# Substitutions in a minibinder against a DUF2442 domain-containing protein

The binder covers a mixed surface of a bacterial DUF2442 domain-containing protein, where acidic side chains lie among aromatic rings and exposed stretches of backbone. It is a 92-residue helical minibinder that faces this surface with its first and fourth helices. Everything said here about structures and binding comes from computational prediction, not from measurement.

Target sequence: MNYELVDAKYVKDFVVWVQFDDGVQGEIDLKPELYGPVFEPLLDPSQFRKFSIHPEFHTLVWESGADIAPEFLHEKAQSCGGIEENRRF

Starting binder sequence: SISRKEAFLIRLSRLADYMVEDPEKGIEKLGGELKKAFKGKDLEISEKDFKEIMNETKEVKKEIKKIKDFKEKMLELKRFLHKIRKKLNELQ

In silico complex, binder last:
Amino acid sequence: MNYELVDAKYVKDFVVWVQFDDGVQGEIDLKPELYGPVFEPLLDPSQFRKFSIHPEFHTLVWESGADIAPEFLHEKAQSCGGIEENRRF
Amino acid sequence: SISRKEAFLIRLSRLADYMVEDPEKGIEKLGGELKKAFKGKDLEISEKDFKEIMNETKEVKKEIKKIKDFKEKMLELKRFLHKIRKKLNELQ
């Protein structure tokens, strides 16, 4: 099954709202993903806000070439209600 | 939670750390990760499809070696990375 990222908007701090063409949407805290040489420069909020959606691959992408997989964003957006489904035994 | 295939696809997009500094080593790393994921049954694809992907990876490696401009190398590798990502997602 295929889904594509169709919209992304800055919310606050390191939080981005995302929307997919299958109707999935949500706010995702990306701060935990900002590690390593490619992503660490995005800990500067002025750089973090400068994302876009790649016109061919529909990834969340920054000018530096850093990008985040739609599969990750889609799973995180779905997990907004994941607490009810992640029961402990 | 995410499937093993989805976890691999996320790791694939993280190869940027290797590719930013050395695209040729990045493509070698990609090949190794693909082999590991296939042997581990993470990809859920046929041997025929796996061999086709590995052949394409070898061809891109040859193409990247011919490119002199670093930015062009990175763009070609990123394009291939995302083609593989989409192909693996569609083959399940």
């Amino acid at each position: 099954m295929n889904y594509e990222l169709v919209d992304a908007k800055y919310v606050k701090d390191f939080v981005v709202w995302v929307q997919f063409d299958d109707g999935v949407q949500g706010e995702i805290d990306l701060k935990p993903e900002l590690y390593g040489p490619v992503f660490e420069p995005l800990l500067d909020p002025s750089q973090f806000r400068k994302f876009s959606i790649h016109p061919e691959f529909h990834t969340l992408v920054w000018e530096s070439g850093a990008d985040i997989a739609p599969e990750f964003l889609h799973e995180k957006a779905q997990s907004c209600g994941g607490i009810e489904e992640n029961r402990r035994f | 939670s995410i499937s093993r295939k989805e976890a691999f696809l996320i790791r694939l997009s993280r190869l940027a750390d290797y590719m930013v500094e050395d695209p040729e080593k990045g493509i070698e790393k990609l090949g190794g990760e693909l082999k590991k994921a296939f042997k581990g049954k993470d990809l859920e694809i046929s041997e025929k499809d796996f061999k086709e992907i590995m052949n394409e990876t070898k061809e891109v490696k040859k193409e990247i070696k011919k490119i002199k401009d670093f930015k062009e190398k990175m763009l070609e590798l990123k394009r291939f990375l995302h083609k593989i990502r989409k192909k693996l997602n569609e083959l399940q």

In the starting model, binder helix 1 lies against target E33, Y35, V38, E71 and F72. Helix 4 presents a row of mostly basic side chains to a patch that includes target E4, E56, F57, D67 and E71. Each mutant is compared with the parent sequence, meaning the best design at that point, and all substitutions are in the binder.

## L9E

The L9E mutant ranks worse than the parent sequence. Binder L9, in helix 1, packs against target E71, whereas the mutant cannot be placed on the target with confidence. Glutamate probably replaces a useful nonpolar contact with repulsion between carboxylates, so leucine stays.

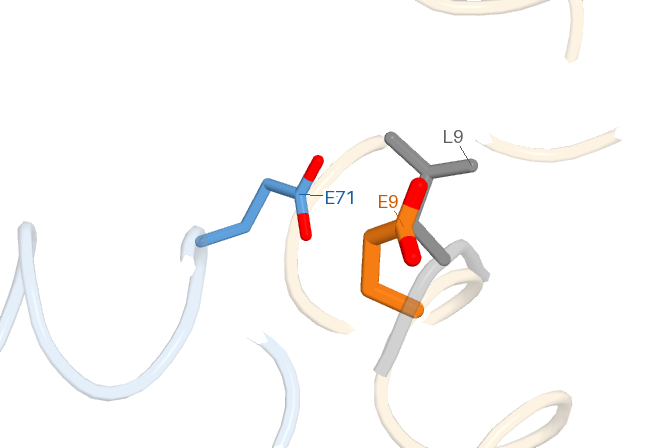
L9E near target E71, with the mutant laid onto the earlier pose; in the close-ups the old side chain is gray, the new one orange and target residues blue. Only one of the repeated predictions is pictured each time, with dashes for its possible hydrogen bonds; the discussion ignores those that don't recur across predictions.

## R79Q+R85E

Predicted binding is reduced for R79Q+R85E. In helix 4, binder R79 forms a salt bridge with target E56 and rests on F57. Binder R85 pairs with target E71, packs against it and P70, and hydrogen-bonds to the F57 backbone. The mutant has no reliable pose. Removing positive charge and adding an acid plausibly suits this acidic patch poorly, although the effects of the two substitutions cannot be separated.

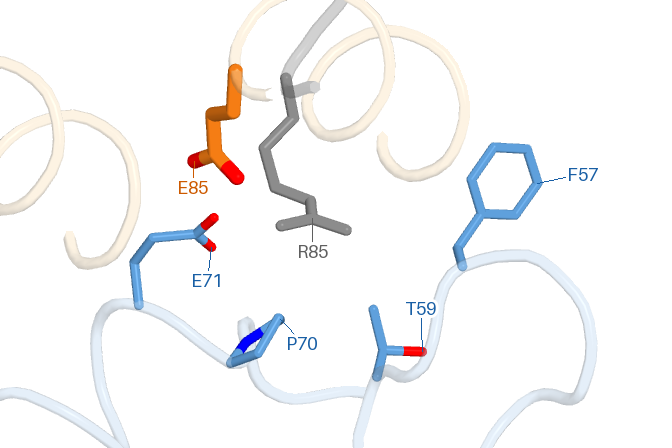
R85E with target F57, T59, P70 and E71.

## R14M

With R14M, predicted affinity is lower. Binder R14, in helix 1, lies against target Y35 and makes a salt bridge with E33. Methionine keeps a long, flexible chain but offers neither charge nor a side-chain hydrogen-bond donor. Its placement is uncertain, and the likely lesson is that this site needs arginine's polar tip.

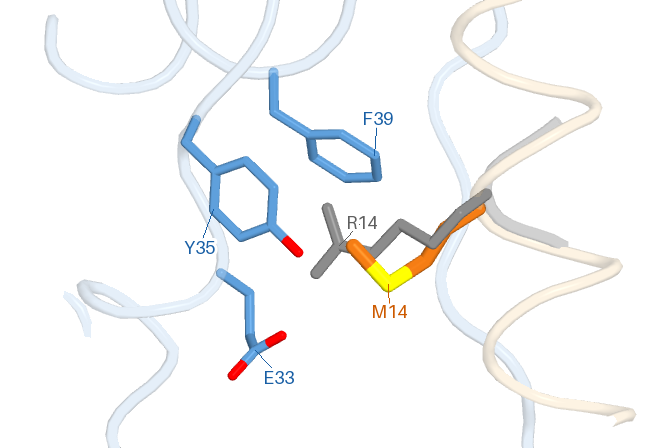
R14M laid onto the earlier pose, beside target E33, Y35 and F39.

## R85Y

R85Y, which changes this helix 4 position alone, ranks worse and yields no trustworthy model of the complex. Tyrosine could in principle cover target P70, but it cannot reproduce arginine's salt bridge with target E71. Bulk alone appears insufficient here.

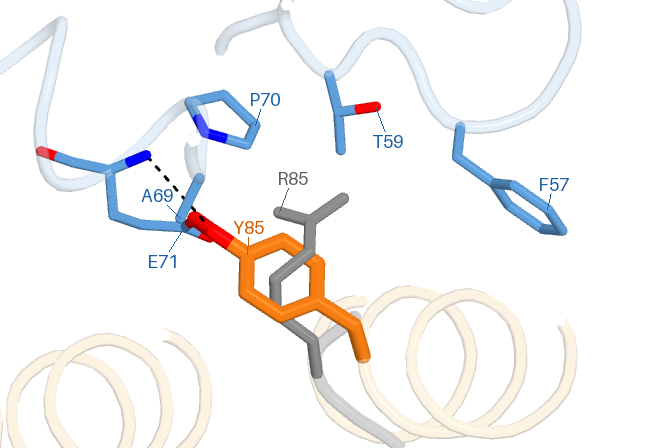
R85Y with target F57, T59, A69, P70 and E71.

## I2N

For I2N, predicted binding is essentially unchanged. Binder I2 lies in the N-terminal loop and only grazes target E75, so there may be little to lose. The mutant's pose is too uncertain to show what asparagine does, and the starting design remains the parent sequence.

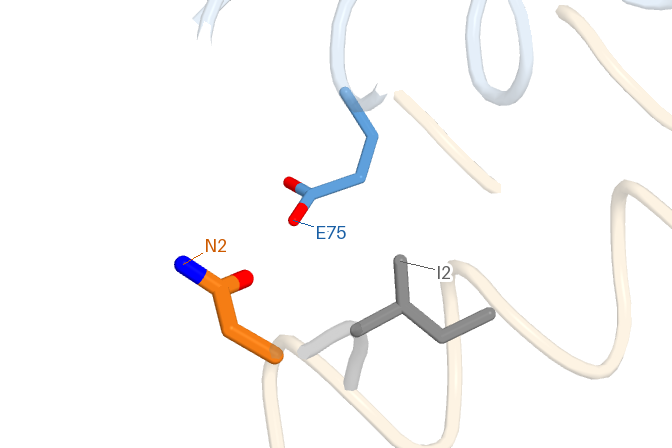
I2N laid onto the earlier pose, next to target E75.

## D17L+H82V

The double mutant D17L+H82V has lower predicted affinity. Binder D17, in helix 1, has no persistent target contact, while H82, in helix 4, packs against target F57, T59 and D67 and hydrogen-bonds to D67. No dependable pose emerges for the mutant. Valine is shorter than histidine and cannot make that bond, a plausible cost, but the leucine may also contribute.

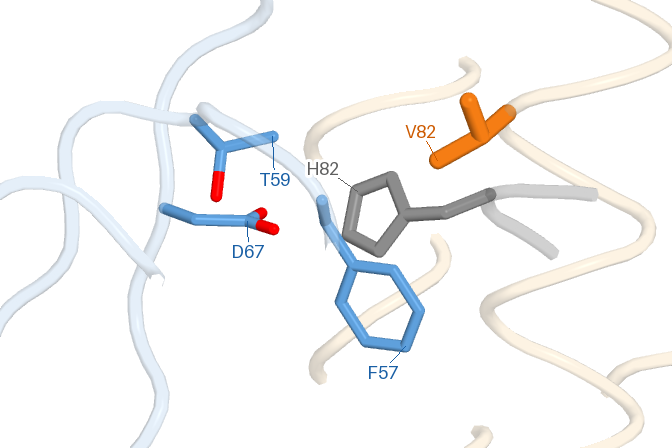
H82V with target F57, T59 and D67.

## S13L

Predicted binding is improved by S13L. Serine at this helix 1 position hardly reaches target A69, whereas leucine packs against it, presumably filling space with a larger nonpolar side chain that also favors helix.

The pose shifts as well. Binder E6 gains contact with target E71, and binder R14 bonds to the target Y35 backbone. Binder R85 gives up its bond to the target F57 backbone and its packing on E71, and binder K86 loses its salt bridge with target E4. The S13L mutant becomes the parent sequence.

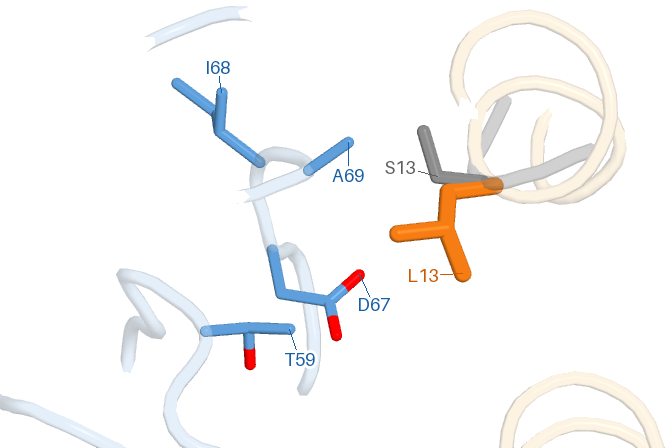
S13L with target T59, D67, I68 and A69.

## D17N+N89R

D17N+N89R ranks far better than the parent sequence. Binder D17 only skims the target stretch from Y35 to F39. Asparagine packs on target F39 and hydrogen-bonds to both the side chain and backbone of D67. Its neutral amide can donate hydrogen bonds, which a charged aspartate cannot.

In helix 4, binder N89 hydrogen-bonds to target E71. The longer, positive arginine forms salt bridges with target E4 and E71, packs on M1 and bonds to the Y3 backbone, while its own backbone bonds to that of M1.

Binder L13 also gains packing on target D67 and I68, and binder Y18 meets target Y35, as binder R14 loses contacts with target E33 and Y35. This comparison cannot divide the credit between the substitutions, and both are carried forward.

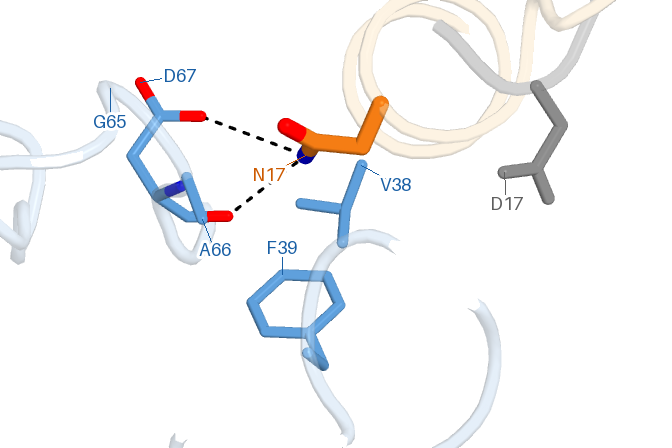
D17N with target V38, F39, G65, A66 and D67, the old binder laid onto the new pose.

## I2R

Predicted affinity is much lower for I2R. In the parent sequence, binder I2 now packs on target E75, and arginine keeps this contact while adding a salt bridge. Binder R14 gains hydrogen bonds to target E33 and Y35, but the backbone bond between binder R89 and target M1 disappears. These changes do not readily explain so large a drop, and a new salt bridge evidently need not improve a design. Isoleucine is retained.

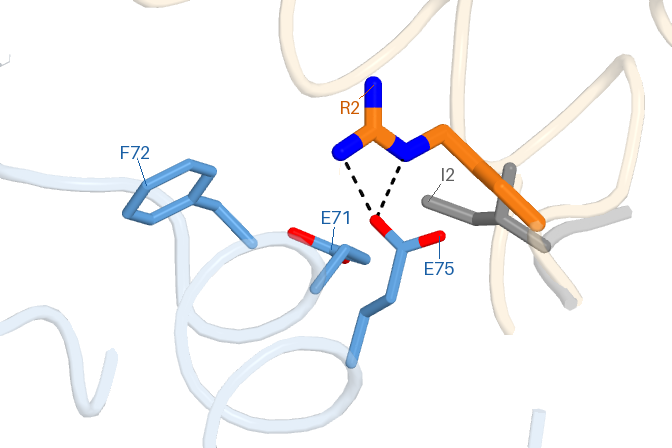
I2R with target E71, F72 and E75.

## N17F+R89I

Under N17F+R89I, predicted binding is sharply reduced. Phenylalanine has no lasting target contact, giving up asparagine's bonds to target D67 and its packing on F39. Isoleucine still touches target M1 but loses arginine's salt bridges and its bonds to the target backbone. Binder R14 replaces Y18 against target Y35. Both sites seem to favor polar partners over nonpolar bulk, though either substitution could dominate the loss.

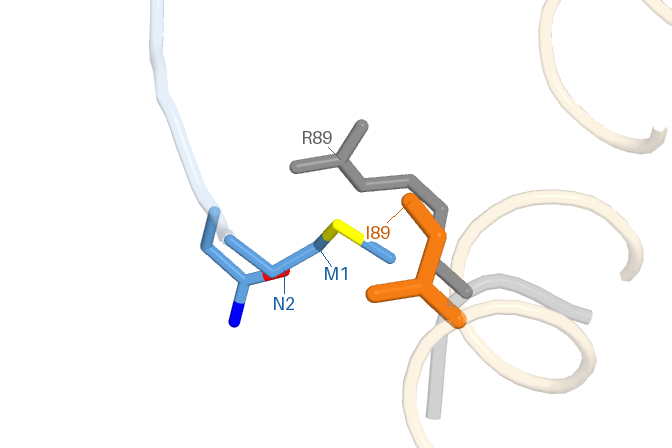
R89I with target M1 and N2, the old binder laid onto the new pose.

## L77F

The L77F mutant ranks better. Neither leucine nor phenylalanine at this helix 4 position makes steady contact with the target. Elsewhere, binder R14 gains hydrogen bonds to target E33 and Y35, and binder Y18 leaves Y35. The same R14 bonds appear with I2R, so the contacts do not account for the gain. Altered packing within the binder is one possibility. L77F joins the parent sequence.

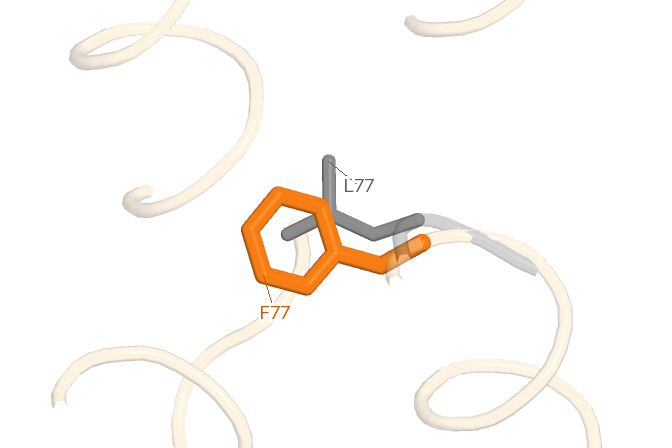
L77F, with no target residue close enough to be drawn.

## R85I

R85I gives far lower predicted affinity. Arginine's salt bridge with target E71 is lost, and isoleucine finds no stable contact in its place. Nearby, binder R89 loses its links to target Y3 and E4, and binder K5 leaves target M1. As with tyrosine, removing the charge seems costly, and R85 may also help position its neighbors. Arginine stays.

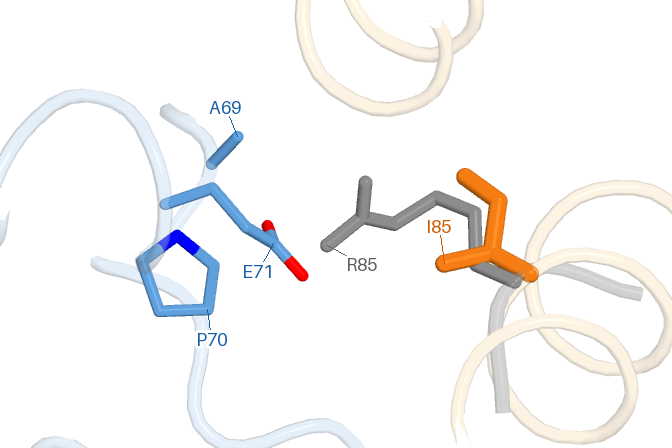
R85I with target A69, P70 and E71.

## N17E

Relative to the parent sequence, N17E ranks far worse. Binder N17 packs on target V38 and F39 and hydrogen-bonds to D67, whereas glutamate touches only target G36. The pose shifts: binder V20 meets target V38, but binder K5, E6 and L13 lose packing on target M1, E71 and D67, respectively. A longer, negative side chain probably fits poorly beside the target's aspartate.

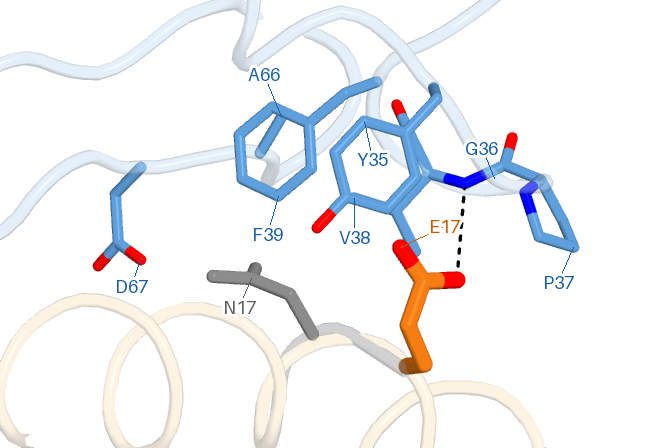
N17E with target Y35, G36, P37, V38, F39, A66 and D67.

## Q92F

Predicted binding is strongly reduced with Q92F. The binder's C-terminal glutamine just brushes target M1, and phenylalanine packs against it. Binder I10 gains contact with target A69, but binder K5 loses M1 and binder R14 loses its bond to the target Y35 backbone. The ring may compete with K5 for the methionine, although the size of the loss is unexplained. Glutamine is kept.

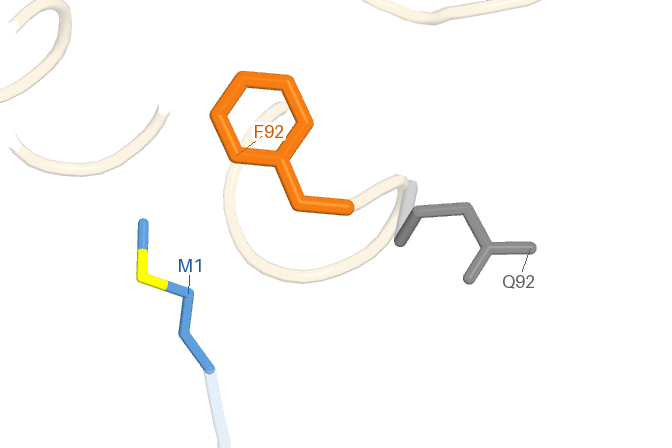
Q92F beside target M1.

## N17S

For N17S, predicted affinity is lower, though by less than with glutamate. Serine preserves the packing on target V38 and F39 but loses the hydrogen bonds to D67, probably because it is too short. Binder L9 also loses contact with target M1. This single substitution supports a contribution from the asparagine amide, which is retained.

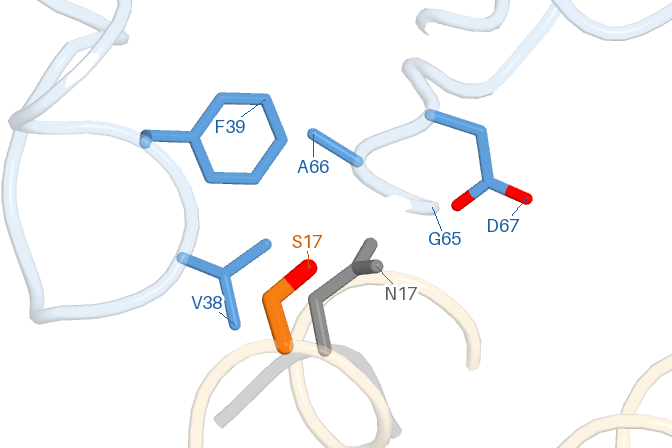
N17S with target V38, F39, G65, A66 and D67.

## E6R+N17E

The E6R+N17E mutant ranks much worse. Binder E6, in helix 1, packs on target M1, Y3 and E71 and hydrogen-bonds to Y3; arginine instead bonds to target H74 and Q78. Glutamate at position 17 packs on target F39 and D67 through A69 and bonds to the A69 backbone, but places its charge close to that of D67.

In the shifted pose, binder I10, L13 and R14 gain packing on target E75, E71 and F72, respectively, while binder K5 and L9 leave target M1 and L13 leaves D67. N17E is already very costly alone, so E6R offers no rescue and its own effect is unclear. Neither is adopted.

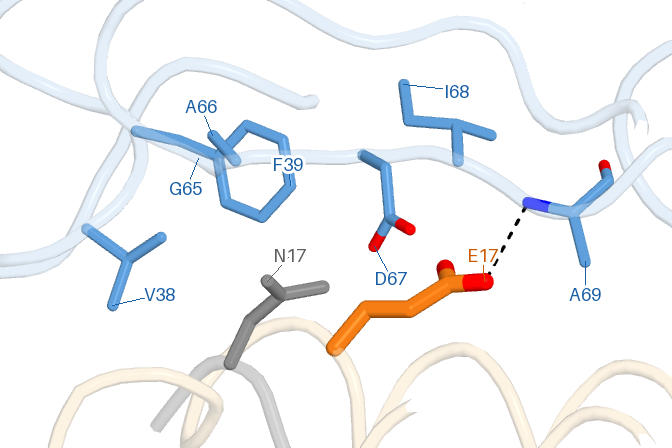
N17E in the double mutant, with target V38, F39, G65, A66, D67, I68 and A69.

## The final design and what the target favors

The best design is S13L+D17N+L77F+N89R. It ranks far better than the starting design, and its interface is predicted with confidence.

Final binder sequence: SISRKEAFLIRLLRLANYMVEDPEKGIEKLGGELKKAFKGKDLEISEKDFKEIMNETKEVKKEIKKIKDFKEKMLEFKRFLHKIRKKLRELQ

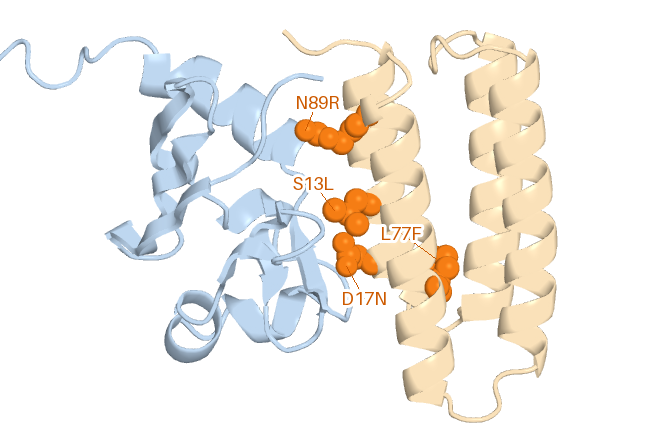
The whole final complex, with the target pale blue, the binder pale orange and side chains that differ from the start shown as orange spheres.

On helix 4, the predictions favor long, positive side chains facing the target's acids. Binder R85 pairs with target E71, and R89 reaches target E4, E71 and the N-terminal backbone. Binder K78 and H82 engage target D67, and R79 pairs with target E56. Of these, only R85 is tested on its own. Phenylalanine is preferred to leucine at binder position 77, apparently indirectly.

On helix 1, they favor leucine at position 9, against target M1 and E71, and at position 13, against target D67 through A69. Binder I10 covers target E71 and F72, and E6 bonds to target Y3. Position 14 suits arginine, which bonds to target E33 and Y35. Position 17 suits a neutral amide that can rest on target V38 and F39 while reaching D67.

The predictions disfavor glutamate at binder positions 9 and 17, replacement of R14 or R85 with the uncharged side chains tested, and arginine at position 2 or phenylalanine at position 92, even though these last two make new contacts.